A nanobody against a Chryseobacterium AHH domain-containing protein

The starting design was a 117-residue nanobody, modelled against an AHH domain-containing protein from the Chryseobacterium group, with its CDR2 lying across a target helix and its CDR3 reaching the neighbouring loops. All structures here were predicted, and the effect of each substitution was judged by computation, not measured.

Target, possibly one domain of the protein: MLKGDLRQAHHIIPWELYDNPVVQKASLSSNAFHMNEAINGIPLNNVQHYGSHANYNARIEQYLNNWNAANPNATPDQAYNYAMYIIQKAKTAIQNNPTIKINDLIF

Starting nanobody: QVQLQESGGGLVQPGGSLRLSCAASGSISRYGPLGWYRQAPGKQRELVAAILKSGETLYADSVKGRFTISRDNAKNTVYLQMNSLKPEDTAVYYCTAFNPPGMSEYWGQGTQVTVSS

In silico complex, binder last:
């Protein structure tokens, strides 16, 4: 958990997944995905941030791993596009649920 | 931060082979992906091959079955074995190392590969 910084941006694809194959492939794309770029960040309010993020992180990881297994011949650009899709999907869920812990989100 | 230096380029006949080496100034075990790009005159730079931290490899369609990327963490070196070379493979080849936590891409200076009769 962060040191109680209530307005700190959070990585939509979590920092813990920096070694994930989809993240690495996306970094090789023509758009060169990076974990710290603005599109991968979102501010969380106190309710959303509260507690563990383990379920949220596992859900993101499951999406990425399932796609990677289903798409063994994907190009880096295709991996980038999927990463952007997941980012938008999670961002929409977070923004539409300001009173729900991210660990409890279903998306 | 890592510095990368390519070697092994040169002139080779069509059908020939070359092995490119990329020596890193420090440990490569923490980087992923490690890669090779190439740029031919008048063309955009393109990814040739990459090896992920997991060991998974990627290849451009134009080189699949002919090129093999590998790494030797003990020697801090990345290799590109290039077989069945074609004139279309003529380019400057660049070694890369990516560090996602630091948002850094490190590039070598390049080595010329020329495939010509």
């Amino acid at each position: 958990m962060l040191k109680g910084d209530l307005r700190q941006a959070h990585h939509i694809i979590p920092w813990e997944l920096y070694d994930n194959p989809v993240v690495q492939k996306a970094s090789l794309s023509s758009n060169a995905f990076h974990m710290n770029e603005a599109i991968n960040g979102i501010p969380l309010n106190n309710v959303q941030h509260y507690g563990s993020h383990a379920n949220y992180n596992a859900r993101i990881e499951q999406y990425l791993n399932n796609w990677n297994a289903a798409n063994p011949n994907a190009t880096p650009d295709q991996a980038y596009n999927y990463a952007m899709y997941i980012i938008q999907k999670a961002k929409t869920a977070i923004q539409n649920n300001p009173t729900i812990k991210i660990n409890d989100l279903i998306f | 931060q890592v510095q990368l230096q390519e070697s092994g380029g040169g002139l080779v006949q069509p059908g020939g082979s070359l092995r490119l080496s990329c020596a890193a100034s420090g440990s490569i075990s923490r980087y992923g992906p490690l890669g090779w790009y190439r740029q031919a005159p008048g063309k955009q730079r393109e990814l040739v091959a990459a090896i992920l931290k997991s060991g998974e490899t990627l290849y451009a369609d134009s080189v699949k079955g002919r090129f093999t990327i590998s790494r030797d963490n003990a020697k801090n070196t990345v290799y590109l074995q290039m077989n069945s070379l074609k004139p279309e493979d003529t380019a400057v080849y660049y070694c890369t190392a990516f560090n996602p936590p630091g948002m850094s891409e490190y590039w070598g200076q390049g080595t010329q590969v020329t495939v010509s009769s």

Numbering runs sequentially along each chain, not by an antibody scheme. Residues belong to the nanobody unless labelled as the target's.

Target L28, on the helix, lay against P33 of CDR1, A50 of CDR2 and the framework residues Y37 and L47. L52 covered target P21, Q24 and K25, while K53 and E56 formed salt bridges with target D19 and K25, respectively. CDR3 touched target Y18, S27, H34 and N36. Each variant was compared with the reference, the best design up to that point.

1. G32→K + P33→T changed adjacent CDR1 residues. The glycine had grazed target Q24, and the proline had rested on target Q24 and L28. Predicted affinity fell sharply, and the variant could not be placed reliably. Glycine and proline both have unusual backbone preferences, so replacing them may have reshaped the loop.

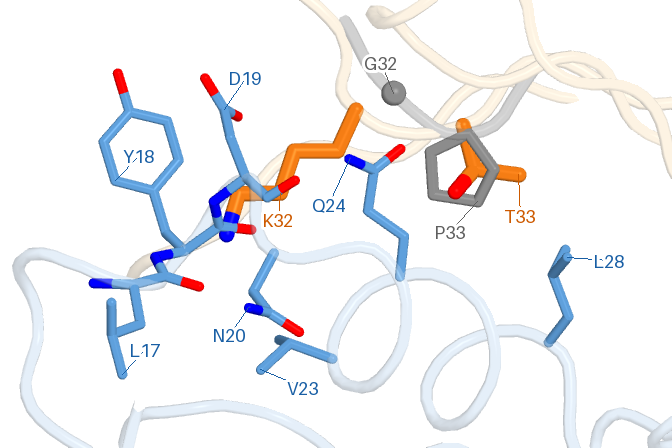
G32→K and P33→T overlaid on the reference pose near target Q24 and L28, with old side chains gray, new ones orange and target residues blue. These views use one predicted model apiece and draw its polar contacts as dashes; the description keeps to bonds found in a majority of the models.

2. P33→A + P101→D replaced the proline on target Q24 and L28 and a CDR3 proline lying against target Y18. This variant came out far behind in the prediction, with no trustworthy docking. Alanine offers less surface and rigidity than proline, and aspartate is a poor partner for an aromatic face; either could have been responsible.

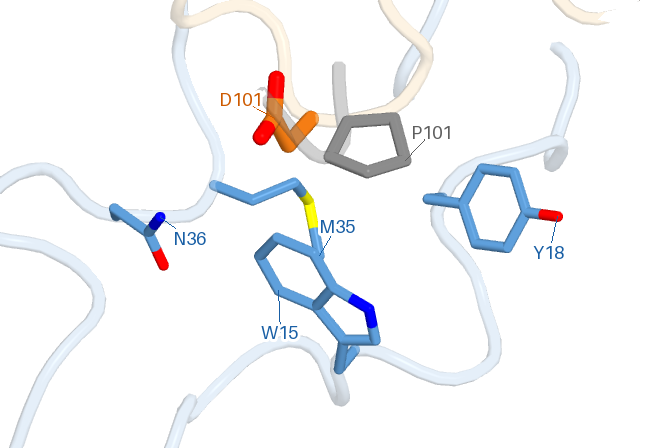
P101→D overlaid on the reference pose, with target W15, Y18, M35 and N36.

3. M103→S + E105→R altered CDR3, where both old residues had leaned on target H34 and the methionine also on target N36. Predicted affinity rose, and this became the reference. S103 only brushed target N36 and R105 had no persistent partner, so new contacts did not explain the gain. Removing a negative charge from the vicinity of target E37 may have helped.

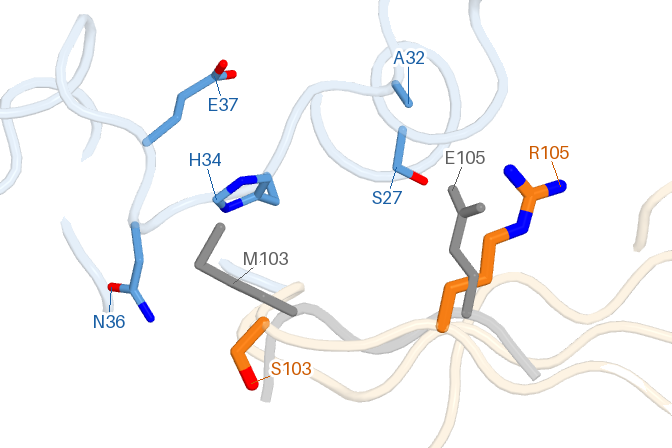
M103→S and E105→R beside target H34, N36 and E37.

4. G32→N + F98→T + N99→E replaced the glycine near target Q24, a phenylalanine against target S27 and L28, and an asparagine with no regular contact. Predicted affinity was essentially unchanged, and the reference stayed. N32 settled against target Q24, T98 and E99 made no lasting contact, and R105 gained a hydrogen bond to target S27. The ring at 98 seemed dispensable, or its loss was offset.

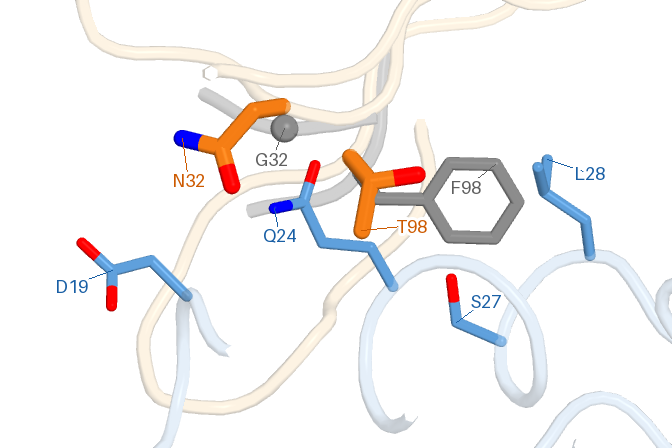
F98→T and G32→N with target Q24, S27 and L28.

5. L52→V + L58→F changed the CDR2 leucines on the helix, the first spanning target P21, Q24 and K25 and the second touching target K25. A large fall in predicted affinity followed, and the binding mode became uncertain. Valine may have been too short to cover the helix, or phenylalanine too bulky for its site.

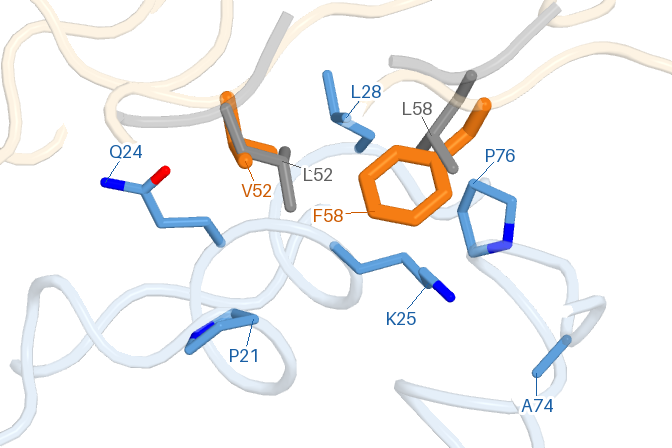
L52→V and L58→F near target P21, Q24, K25 and P76.

6. G32→D + P100→V exchanged the glycine at the edge of target Q24 and a proline resting on target Y18. The prediction put this variant far behind. D32 still only skimmed target Q24 and V100 still lay on target Y18, so the contacts gave no explanation. An unpaired carboxylate at the rim of the interface was one possible cost.

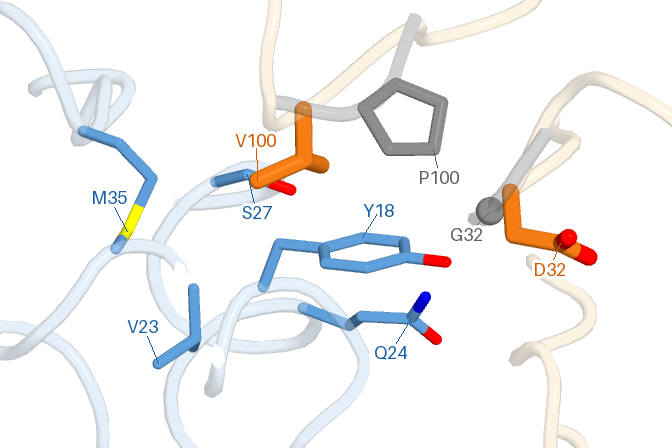
P100→V and G32→D with target Y18, V23 and Q24.

7. G32→T + K53→V + E56→R altered the same glycine, along with the residues that had formed salt bridges to target D19 and K25. Predicted affinity dropped steeply, leaving no dependable pose. Arginine at 56 would put a positive charge opposite target K25, a plausible source of repulsion, although the other substitutions may have contributed.

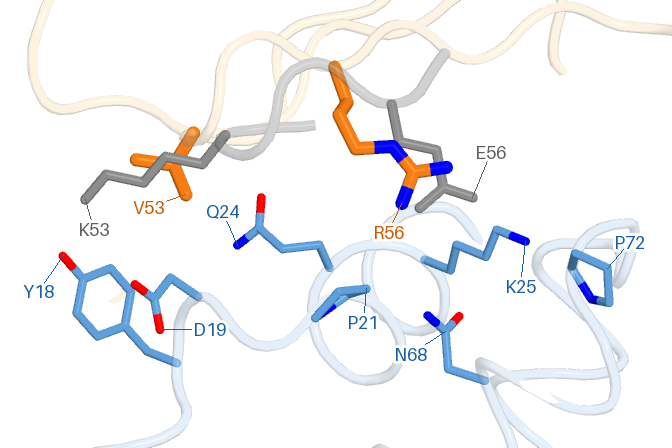
K53→V and E56→R with target D19, Q24, K25 and N68.

8. L52→Y + S103→K put larger residues in place of the leucine over target P21, Q24 and K25 and the serine just reaching target N36. The variant finished far behind in the prediction and lacked a convincing placement. Together with variant 5, this suggested that position 52 was sensitive to shape, though the lysine's effect could not be separated.

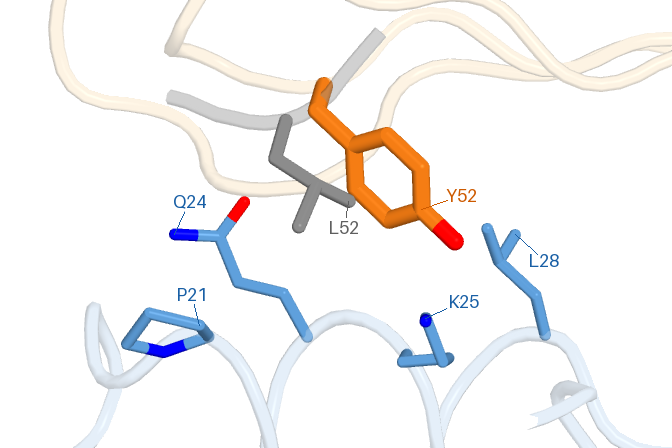
L52→Y with target P21, Q24, K25 and L28.

9. A50→G + S103→Y removed a methyl group from against target L28 and enlarged the serine near target N36. Predicted affinity held about level, so neither substitution was kept. G50 scarcely reached target L28, whereas Y103 lay against target W15 and N36 and made a backbone hydrogen bond with target H34. A loss at one site may have cancelled a gain at the other.

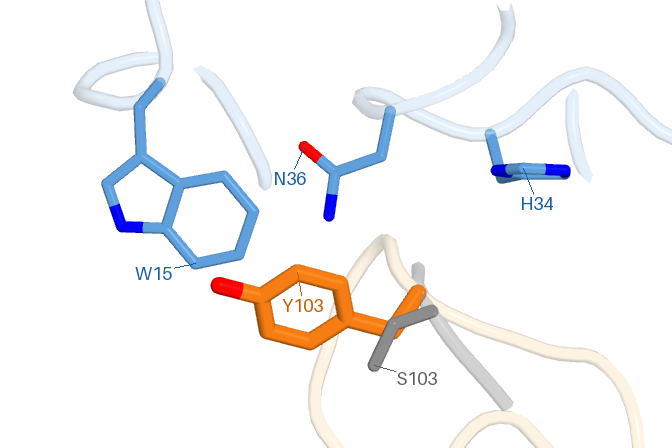
S103→Y with target W15, H34 and N36.

10. P100→V + P101→V + S103→G reworked the CDR3 tip, where both prolines had touched target Y18, P101 also target W15, and the serine had brushed target N36. This variant came out ahead in the prediction and became the reference. V100 lay against target M35, and the backbones of V100 and V101 hydrogen-bonded to those of target M35 and N36, respectively. V101 retained contact with target Y18, G103 grazed target H34, and F98 gained target A32 and F33. Unlike proline, valine has a backbone NH and favors extended conformations, which probably helped the loops pair. Since P100→V had also appeared in variant 6, its value apparently depended on the accompanying substitutions.

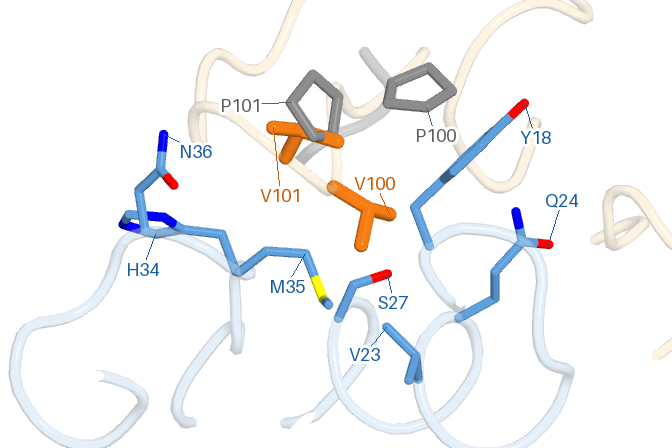
P100→V and P101→V alongside target Y18, M35 and N36.

11. F98→Y + G103→N + R105→W enlarged the phenylalanine on target S27 and A32 to H34, the glycine near target H34, and the arginine bonded to the backbone of target S27. Predicted affinity fell, and the reference stood. Y98 and N103 hydrogen-bonded to target H34, W105 met target L28, and K53 regained its salt bridge with target D19. However, the backbone pairing with target M35 and N36 was lost, which seemed to outweigh those additions.

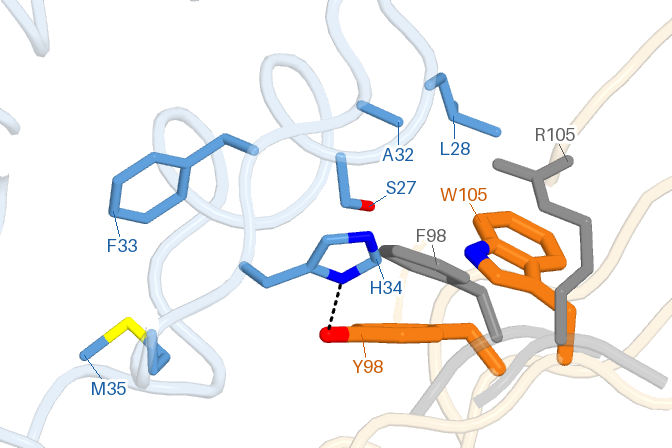
F98→Y and R105→W near target S27, L28 and H34.

12. V100→I + V101→P replaced the valines paired with the backbone of target M35 and N36. The variant came out behind in the prediction. I100 moved onto target Y18, V23, Q24 and S27, and P101 sat against target W15 and Y18, but the pairing disappeared. Y37 and K53 picked up polar contacts, apparently not enough to compensate. Proline's missing NH offered a likely explanation, though the isoleucine may have shared responsibility.

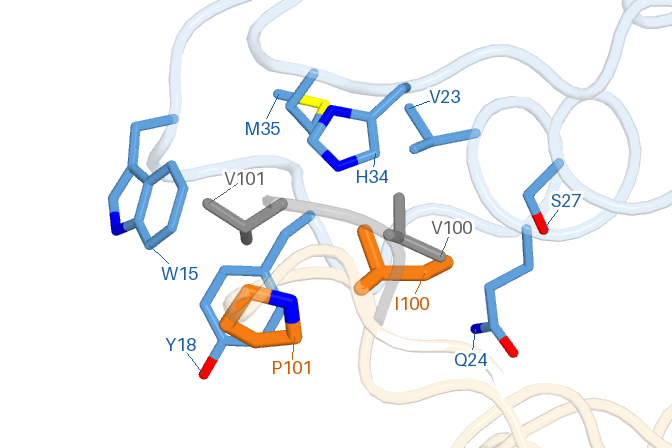
V100→I and V101→P with target W15, Y18, V23 and M35.

13. L52→A + V100→I + R105→G changed the leucine over target P21, Q24 and K25, the valine on target M35, and the arginine bonded to target S27. Predicted affinity fell a long way, and the nanobody docked differently. A52 had no stable contact, I100 met target N71 and Q78, and G105 just reached target Q78. Trimming side chains 52 and 105 probably removed anchors for the original pose.

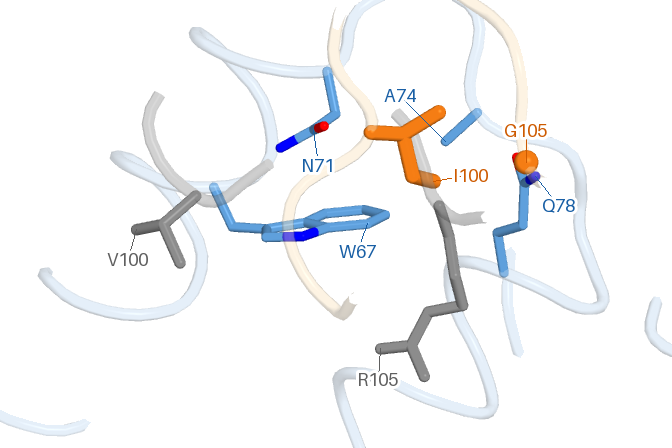
V100→I and R105→G, with reference and variant superimposed, near target N71 and Q78.

14. Y31→G + L58→I removed a CDR1 ring lying on target Y18 and altered the leucine on target K25. Predicted affinity hardly moved, and the reference was retained. G31 preserved the position's backbone hydrogen bond with target Q24, I58 touched target K25 and P76, and V100 gained target Y18, perhaps making up for the missing ring.

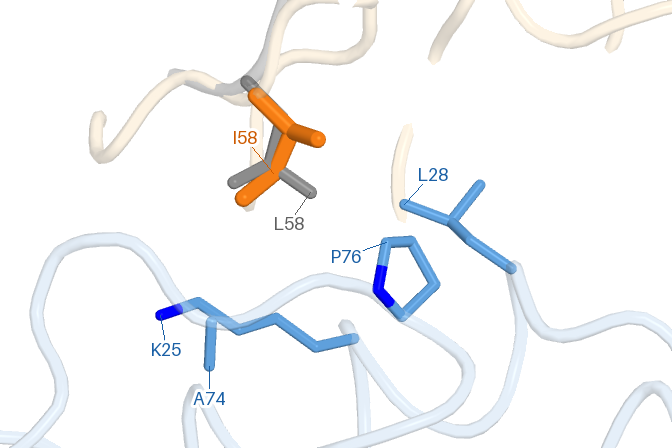
L58→I with target K25, L28 and P76.

15. K53→A + L58→V shortened the leucine on target K25 and the lysine, which in this reference touched target D19 without a salt bridge. Predicted affinity rose, making this the new reference. A53 kept that contact and the position's backbone hydrogen bond with target Q24, while V58 met target K25, L28 and P76. In CDR3, V100 packed against target Y18 and V23 instead of M35, V101 added backbone pairing with target M35, and F98 left target A32 and F33. The shorter side chains may have let the nanobody seat more closely.

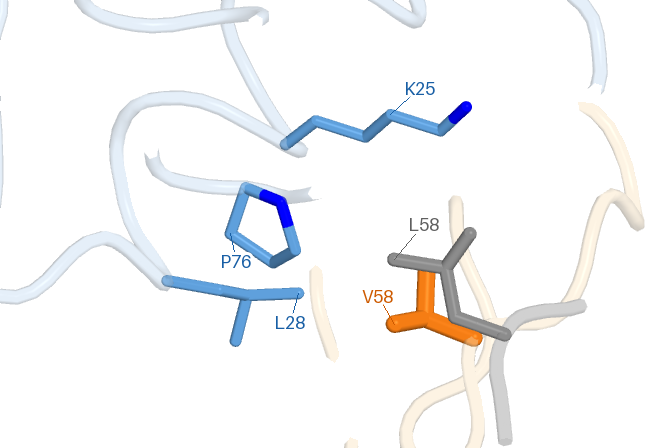
L58→V with target K25, L28 and P76.

16. G32→E + G103→R put charges in place of the glycines skimming target Q24 and H34. In the prediction, the variant ended far behind. E32 still hardly touched target Q24 and R103 lay on target H34, but V100 slipped from target Y18 and V23 back to M35, and V101 lost its pairing with target M35. Either charge may have disturbed the loops; bulk alone seemed less likely, since N32 and Y103 had been tolerated.

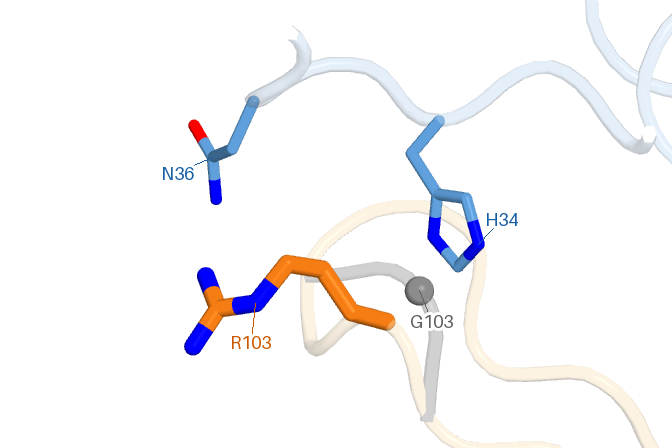
G103→R beside target H34 and N36.

17. A53→S + F98→I changed the alanine against target D19 and the phenylalanine on target S27. This variant came out ahead in the prediction and replaced the reference. S53 kept the alanine's contacts and added hydrogen bonds to target D19 and Q24. I98 only brushed target S27 and L28, while R105 gained contact with target A32. The well-placed hydroxyl was the likelier source of the gain, although it was not tested alone.

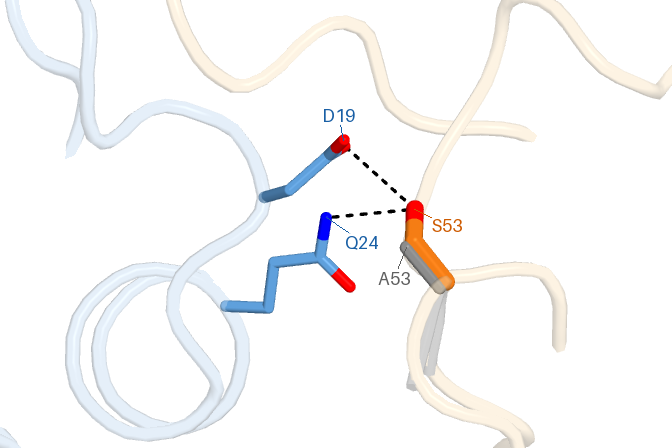
A53→S with target D19 and Q24.

Variant 17 was the best design overall, with a confidently modelled interface and a predicted affinity far above that of the start. It carried K53→S + L58→V + F98→I + P100→V + P101→V + M103→G + E105→R.

Final nanobody: QVQLQESGGGLVQPGGSLRLSCAASGSISRYGPLGWYRQAPGKQRELVAAILSSGETVYADSVKGRFTISRDNAKNTVYLQMNSLKPEDTAVYYCTAINVVGGSRYWGQGTQVTVSS

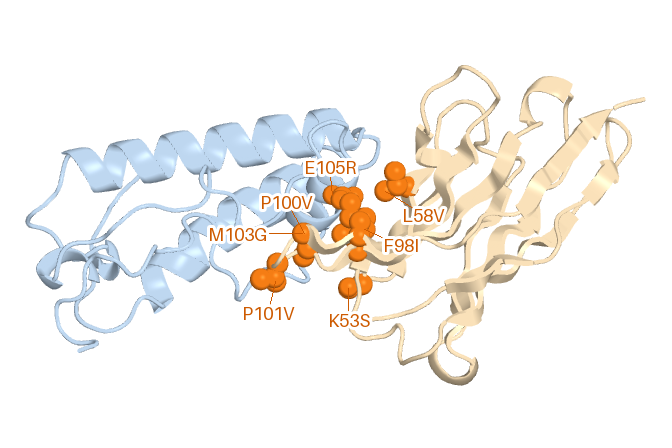
The final complex, with the target pale blue, the nanobody pale orange and side chains that differ from the start as orange spheres.

For this target, the predictions favored close nonpolar cover of the helix: P33, L47, A50 and a compact valine at 58 around target L28, and leucine at 52 across target P21, Q24 and K25. Beside this patch they favored a small hydrogen-bonding residue at 53, for target D19 and Q24, and an acid at 56, which in the final model engaged target K25 and N68. In CDR3, the preferred arrangement was valines at 100 and 101, resting on target Y18 and pairing with the backbone of target M35 and N36, with glycine at 103 and arginine at 105 reaching target S27 and A32. Position 98 needed no aromatic ring.

The predictions argued against replacing P33 or L52, placing a charge at 32 or a positive charge at 56 or 103, putting a bulky ring at 58, and returning proline to 101. Because every variant combined substitutions, each of these preferences remained an inference.